Interviewer: What surface does this minibinder cover on its target, a DUF3299 domain-containing protein?

The target sequence is: MKIKSTLFLLLVVFISNTAFSQLKLTWKDVIDVYAKEVRFSEKNPAKAIKGQGKSLKDIEGKKITITGYFLDLDPDGEWFMVSKNPFATCFFCGGAGPETVIELLGFKNSKKKFKTDDIVQVTGVLNMITENENDISFVLEKCTVKHISK

The starting binder sequence is: PSAEERRERLRRLGEKRIREAEELAERLGKPELRELVEEMKRKFERYMEEGEPVQKALLLLEYYKRKVEEAAQ

Predicted starting complex, target first:
């Protein structure tokens, strides 16, 4: 009786802890997954061979939360992203790649509540889009967005 | 949306943004604005031709939209 009850409590605690910890992502997590999935291995073999950090199977299809800068890239077409870096820091000149942004699919920015470079927390289901045989992009589906800072 | 659908949407947005910038440059008659619009066209067309990721091309379009707006003032 005591052994079975102790094992059950340990399983419950284990499940609760892993579920809570697995939902929050950093930009390092995104960058690490990107590096493993793209053909940079041909040009940067040491980085592509190393299995450090999260992999695609750890995050794809999961409900995740990430904090970054909101980007409004086509208000008429509802094309939005969350970014590691603010657009105002000459994002394009700094050589930012696809691994530093995540597109917000289907998000409605009602009454333009969120503006470019607002700091936001985004929660949604993470997926990958294959751009071509050599590149990918990340998207979040079924997103909710909250201001952290304006 | 499929990768091809995303690229077609990008192409339509880019063509719209370039047309709007061309019309503004024509109305205002500013040489530096005309040159900026030509640069925008050349770079966007190269991105489409080379298959650059959609996210990078969207950021390029937004960059030039802001540069054009600044130069128009």
């Amino acid at each position: 009786m005591k052994i079975k009850s102790t094992l059950f409590l340990l399983l419950v605690v284990f499940i609760s802890n892993t579920a809570f910890s697995q939902l929050k992502l950093t930009w390092k997590d995104v960058i690490d997954v990107y590096a493993k999935e793209v053909r940079f291995s041909e040009k940067n073999p040491a980085k592509a061979i190393k299995g450090q950090g999260k992999s695609l199977k750890d995050i794809e299809g999961k409900k995740i939360t990430i904090t970054g800068y909101f980007l409004d890239l086509d208000p008429d077409g509802e094309w939005f992203m969350v970014s590691k870096n603010p657009f105002a820091t000459c994002f394009f000149c700094g050589g930012a790649g696809p691994e530093t942004v995540i597109e917000l699919l289907g998000f409605k920015n009602s009454k333009k509540k969120f503006k470019t470079d607002d700091i936001v927390q985004v929660t949604g289901v993470l997926n990958m889009i294959t751009e071509n045989e050599n590149d990918i992009s990340f998207v979040l589906e079924k997103c909710t967005v909250k201001h952290i800072s304006k | 949306p499929s990768a091809e659908e995303r690229r077609e949407r990008l192409r339509r947005l880019g063509e719209k943004r370039i047309r709007e910038a061309e019309e503004l440059a024509e109305r205002l008659g500013k040489p530096e604005l005309r040159e900026l619009v030509e640069e925008m066209k050349r770079k966007f067309e190269r991105y489409m031709e080379e298959g650059e990721p959609v996210q990078k091309a969207l950021l390029l379009l937004e960059y030039y939209k802001r540069k054009v707006e600044e130069a128009a003032q």

Designer: It covers a set of strands and their neighboring loops. The target presents hydrophobic side chains there, including Leu73, Trp79, Met81, Phe87 and Phe92, alongside the acidic Asp74, Asp76, Glu103 and Glu131. The binder meets them mainly with its first and third helices. Every structure here, like every gain, loss or neutral effect, is a computational estimate and not a measurement.

Interviewer: What happens with R6W, in the binder's first helix?

Designer: Predicted affinity falls sharply. Binder Arg6 forms salt bridges with target Glu103 and Glu131 and lies against Ile129. Tryptophan is bulky and cannot pair with those charges, a plausible cause, though the variant has no reliable bound model to inspect.

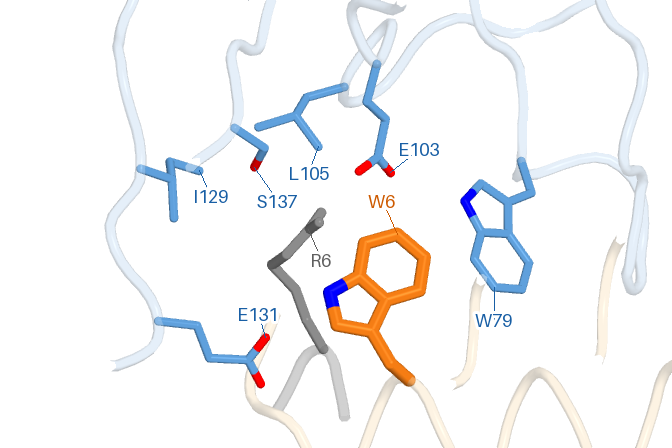
R6W near target Trp79, Glu103, Ile129 and Glu131, with the old side chain gray, the new one orange and target residues blue. In every panel, a dashed line is a polar contact in that particular model; a bond that most other predictions lack is treated as absent in the text.

Interviewer: And R9K, a turn further along?

Designer: The calculation is essentially neutral, so Arg9 stays. Like arginine, lysine donates a hydrogen bond to the backbone of target Gly77 and rests on Trp79. Both offer a long, flexible stem with a positive tip, which probably explains the similar result.

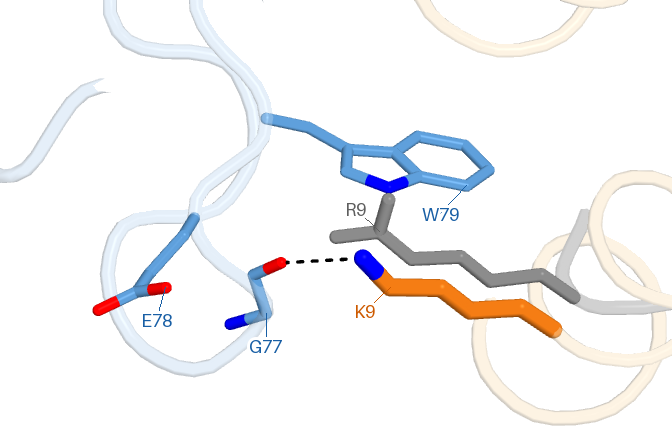
R9K beside target Gly77, Glu78 and Trp79.

Interviewer: What about R9Y at the same position?

Designer: That is a large predicted loss, and the binder cannot be placed with confidence. Tyrosine might in principle stack on target Trp79, but its rigid, uncharged ring probably cannot reproduce arginine's reach to the Gly77 backbone.

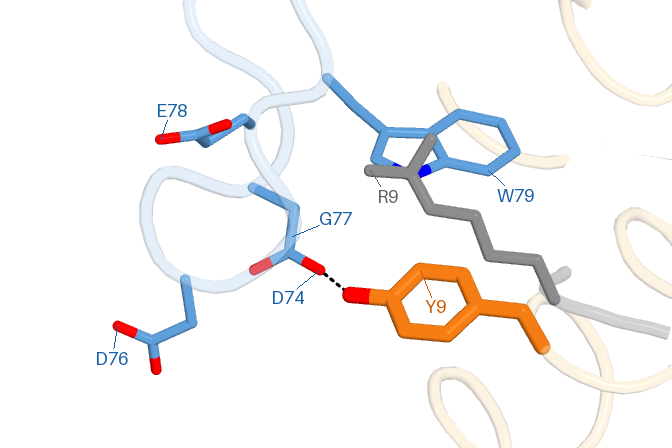
R9Y with target Asp74, Asp76, Gly77 and Trp79.

Interviewer: How does A57I, in the third helix, fare?

Designer: It is computed to be favorable and becomes the best design so far. Neither alanine nor isoleucine steadily touches the target. Elsewhere, binder Ala3, Leu10 and Gln55 gain contacts with target Glu131, Trp79 and Pro98, respectively, while binder Leu58 leaves target Met81. The larger side chain may act indirectly, adjusting how the helices sit.

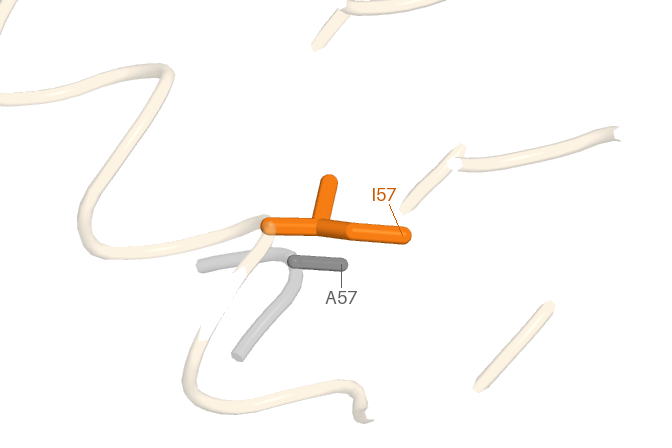
A57I, with no target residue near enough to be drawn.

Interviewer: With Ile57 carried forward, what does Y63V do?

Designer: The calculation disfavors it. Tyr63, on the binder's third helix, meets target Phe92, and valine touches both Phe92 and Phe87. The contacts alone do not explain the loss, although a small, branched side chain generally suits a helix less well.

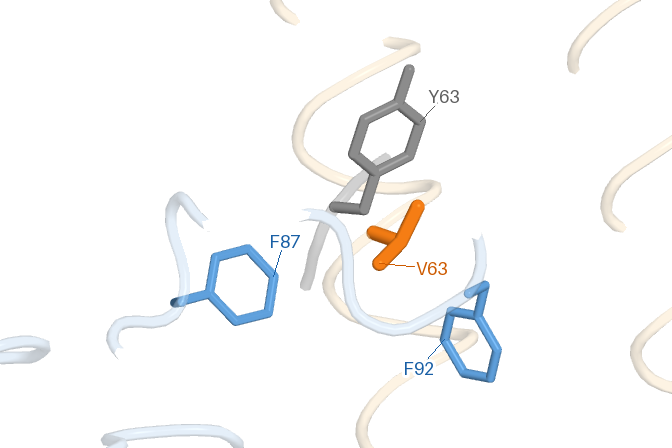
Y63V next to target Phe87 and Phe92.

Interviewer: And its neighbor, E62L?

Designer: Predicted affinity falls. Leucine touches the same target residues as glutamate, Leu73 and Phe87. Some contacts form elsewhere, but binder Leu59 loses target Leu73 and binder Leu60 loses target Phe92. Adding a hydrophobic group here seems to rearrange the surrounding fit without improving it.

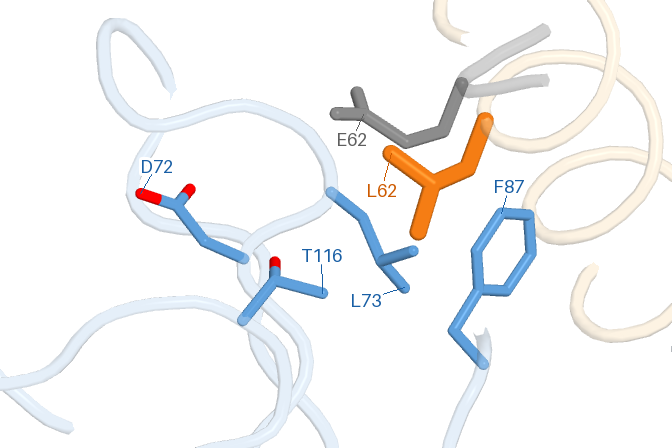
E62L with target Asp72, Leu73, Phe87 and Thr116.

Interviewer: What comes of L10F/Y63D, which changes both helices?

Designer: The pair is strongly disfavored, with no dependable bound arrangement. Binder Leu10 normally contacts target Trp79, and binder Tyr63 contacts target Phe92. Phenylalanine could crowd the first site, or aspartate could bring an unwelcome charge to the second; their effects cannot be separated.

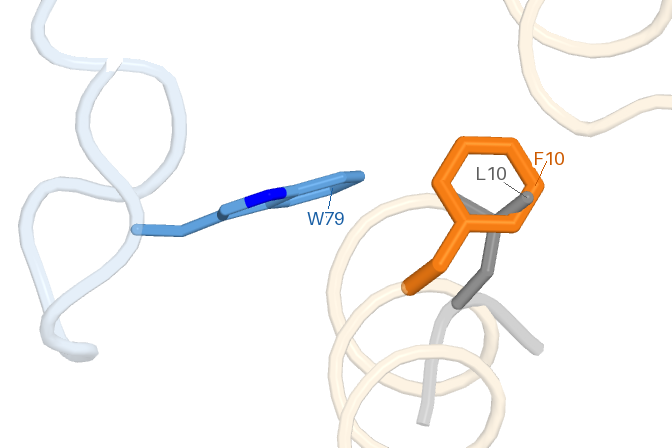
L10F beside target Trp79.

Interviewer: How does R9Y behave now that Ile57 is present?

Designer: It is again a large predicted loss, and the binder's placement is uncertain. The third-helix mutation apparently does nothing to make up for removing arginine's hydrogen bond to target Gly77.

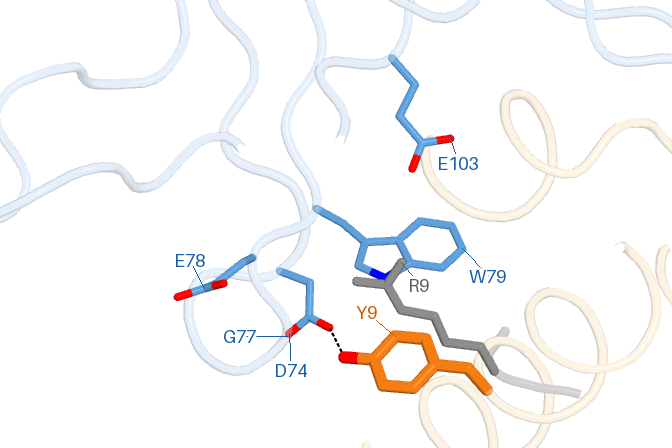
R9Y among target Asp74, Gly77, Glu78, Trp79 and Glu103.

Interviewer: What about E52G, in the loop before the third helix?

Designer: It is computed to be unfavorable. Binder Glu52 has no steady target contact, and glycine only grazes target Asn134 and Asp135. Other contacts appear, including a salt bridge from binder Arg7 to target Asp135, while binder Gln55 loses target Pro98. Glycine may loosen the loop, but the contacts give no clear answer.

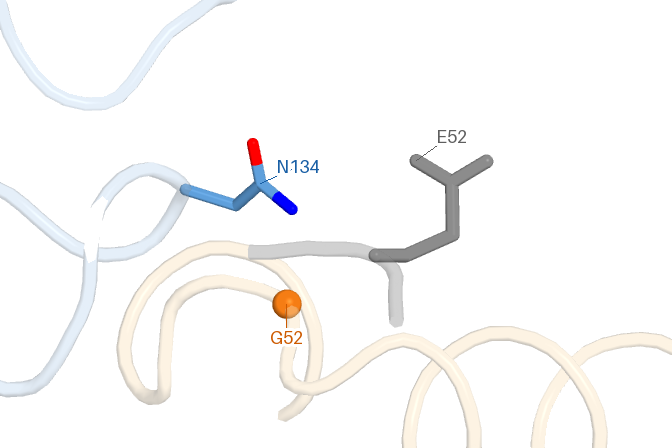
E52G near target Asn134.

Interviewer: What does the calculation make of R9F?

Designer: It strongly disfavors the variant and finds no trustworthy placement. Phenylalanine has neither a positive charge nor a side-chain donor for the backbone of target Gly77, so it probably leaves arginine's polar role unfilled.

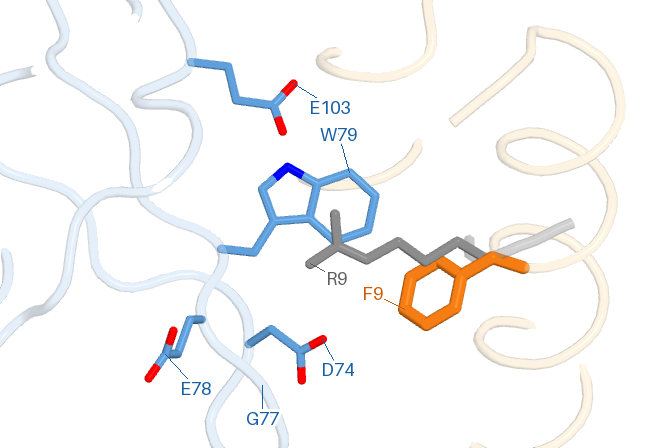
R9F with target Asp74, Gly77, Glu78, Trp79 and Glu103.

Interviewer: And the combination R6P/L61M?

Designer: Predicted affinity falls steeply. Proline gives up the salt bridges to target Glu103 and Glu131, only brushes Trp79 and Glu131, and may distort the first helix. Binder position 61, in the third helix, has no steady target contact with either side chain. Losing Arg6 is the likelier cause, though methionine is not tested alone.

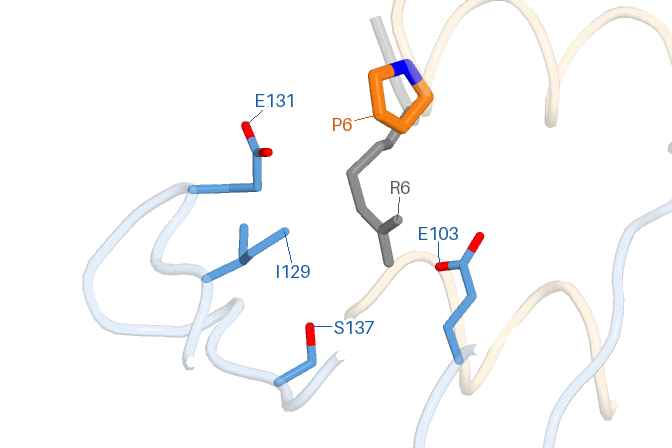
R6P near target Glu103, Ile129, Glu131 and Ser137.

Interviewer: What happens with R6T by itself?

Designer: It brings a large predicted loss. Threonine makes only glancing contact with target Trp79, and the interactions with Glu103, Glu131 and Ile129 disappear. Since both small and bulky replacements are disfavored, this site appears to need arginine's combination of length and charge.

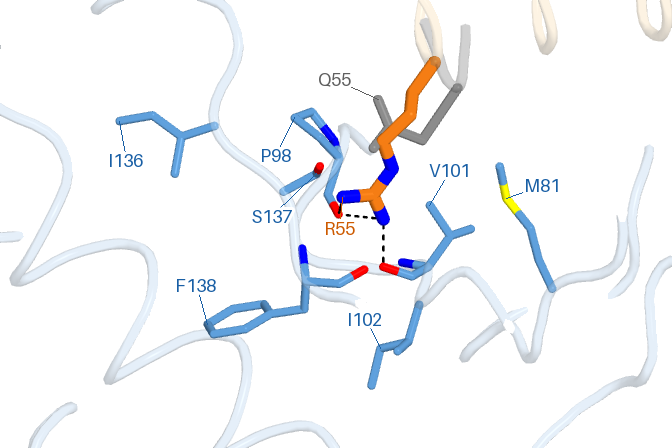
R6T with target Glu103, Ile129, Glu131 and Ser137.

Interviewer: How does R9F/Q55R come out?

Designer: It is computed to be highly unfavorable, without a reliable model of the complex. Gln55, early in the binder's third helix, sits against target Met81, Pro98 and Val101 and hydrogen-bonds to Ser137. Arginine might fit poorly in that largely hydrophobic spot, but R9F is already strongly disfavored alone, so this says little about Q55R.

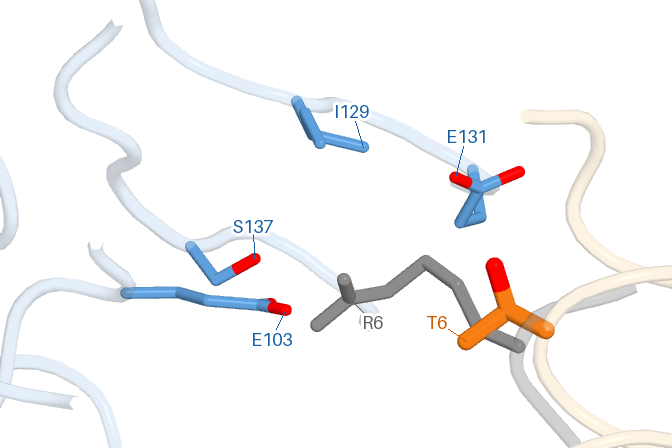
Q55R among target Met81, Pro98, Val101 and Ser137.

Interviewer: What about L13P, within the first helix?

Designer: That is a predicted loss. Leucine lies against target Asp74 and Trp79, whereas proline touches Asp76 instead. Binder Arg9 and Arg17 also lose their hydrogen bonds to the backbone of target Gly77 and Leu73. Proline lacks the amide hydrogen needed inside a helix, so it may displace residues on both sides.

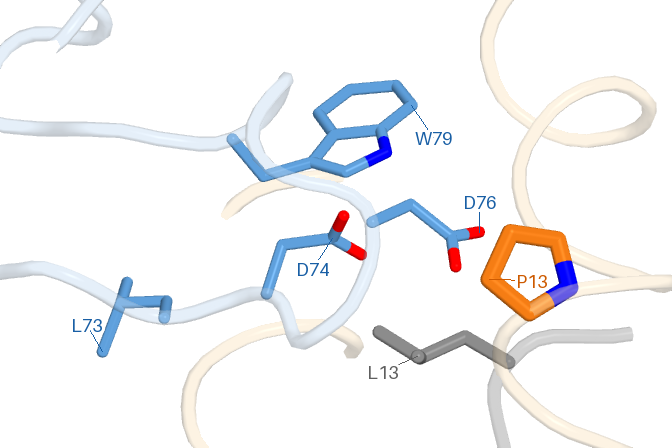
L13P beside target Leu73, Asp74, Asp76 and Trp79.

Interviewer: And L58N, in the third helix?

Designer: Predicted affinity falls a long way, and no convincing bound position emerges. Binder Leu58 nestles against target Leu73 and Trp79. Asparagine is close in size but polar, and burying its amide against those hydrophobic groups is probably costly.

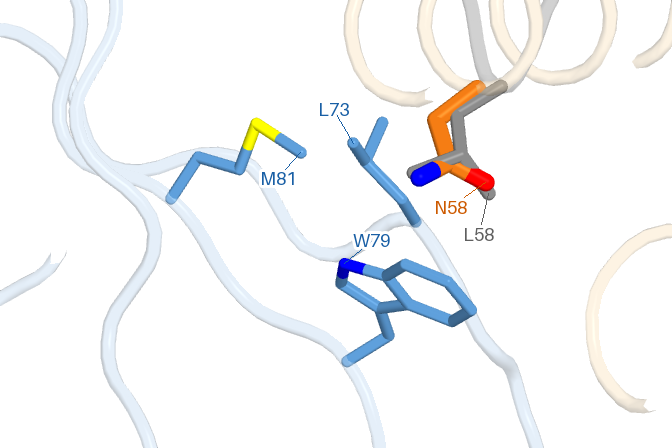
L58N with target Leu73, Trp79 and Met81.

Interviewer: What is the result of A3L/Q55P?

Designer: A predicted gain, so both mutations join Ile57 in the best design so far. Binder Ala3 touches target Glu131, while leucine only skims Thr130 and Glu131. Pro55 gives up glutamine's hydrogen bond to target Ser137 but fits against Met81, Pro98 and Ser137. Nearby, binder Gly51 gains a backbone hydrogen bond to target Asn132, although binder Leu60 loses target Phe92. Proline is often comfortable in a helix's first turn and may steady this junction, but neither mutation can be credited alone.

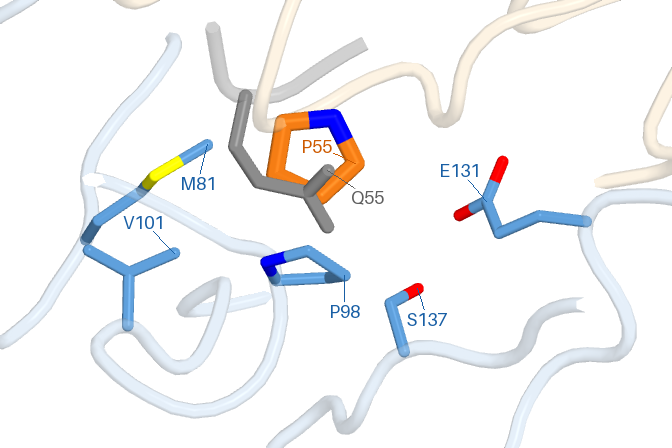
Q55P among target Met81, Pro98, Val101, Glu131 and Ser137.

Interviewer: On that background, what does K56M do?

Designer: Predicted affinity rises, making this the best design so far. Binder Lys56 scarcely reaches target Cys93 and Ala96, whereas methionine settles along Ala96, Gly97 and Pro98. Binder Pro55, Leu59 and Leu60 also pick up target Val101, Met81 and Phe92, respectively. A flexible, nonpolar side chain probably suits this uncharged stretch better than lysine does.

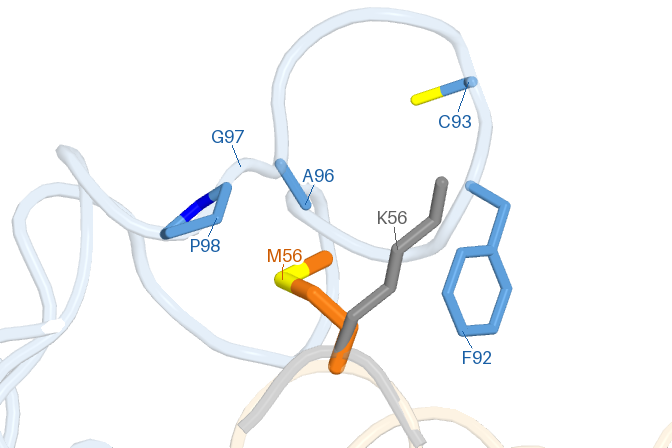
K56M near target Phe92, Cys93, Ala96, Gly97 and Pro98.

Interviewer: What about L13E/P53S?

Designer: The calculation strongly disfavors it. Glutamate replaces leucine's contacts with target Asp74 and Trp79 with a negative charge close to Asp74 and Asp76. In the binder's loop, Ser53 keeps target Glu131 but loses proline's contacts with Pro98 and Asp135. Repulsion and a looser fit could both contribute.

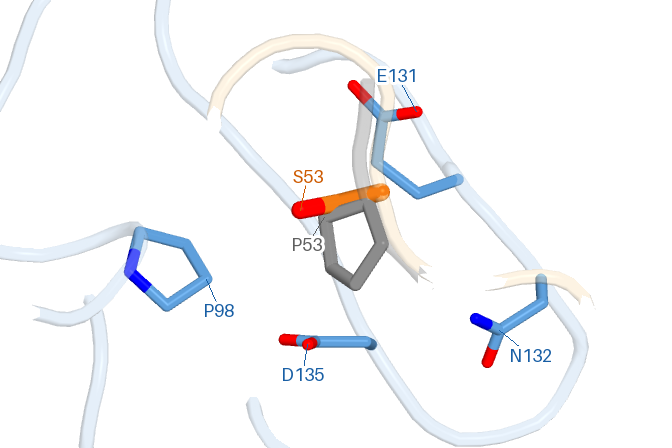
P53S with target Pro98, Glu131, Asn132 and Asp135.

Interviewer: And R9F in the best design so far?

Designer: It remains a large predicted loss. Phenylalanine still touches target Trp79, but arginine's hydrogen bonds to the Gly77 and Glu78 backbone are gone. The binder shifts, and its Arg6 loses both target Ile129 and the salt bridge to Glu131. Contact with Trp79 alone seems insufficient at this position.

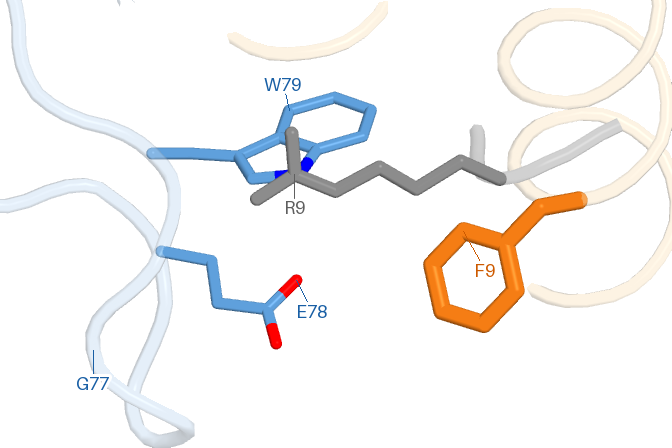
R9F beside target Gly77, Glu78 and Trp79.

Interviewer: Which design is best overall?

Designer: The one carrying A3L/Q55P/K56M/A57I, a large predicted gain over the start, with a confidently modelled interface.

Its sequence is: PSLEERRERLRRLGEKRIREAEELAERLGKPELRELVEEMKRKFERYMEEGEPVPMILLLLEYYKRKVEEAAQ

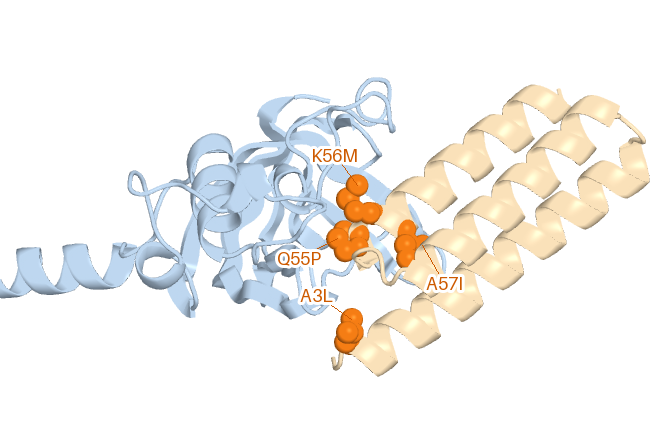
The whole final complex, with the target pale blue, the binder pale orange and the side chains that differ from the start as orange spheres.

Interviewer: So what does this target want from a binder?

Designer: On the first helix, the predictions favor long, positive side chains: Arg6 for target Glu103 and Glu131, and arginine or lysine at position 9 for the target backbone around Gly77. They favor keeping binder Leu13 and Leu58 against target Trp79, and binder Glu62 and Tyr63 beside the target's phenylalanine-rich loop.

Near the start of the third helix, they favor nonpolar residues: Met56 along target Ala96 to Pro98, Ile57 away from direct contact, and Pro55, at least together with Leu3 in the first helix.

They disfavor uncharged replacements for Arg6, aromatic rings at position 9, proline at 13, glycine at 52 and a polar residue at 58. A negative charge facing target Asp74 and Asp76 is probably also worth avoiding.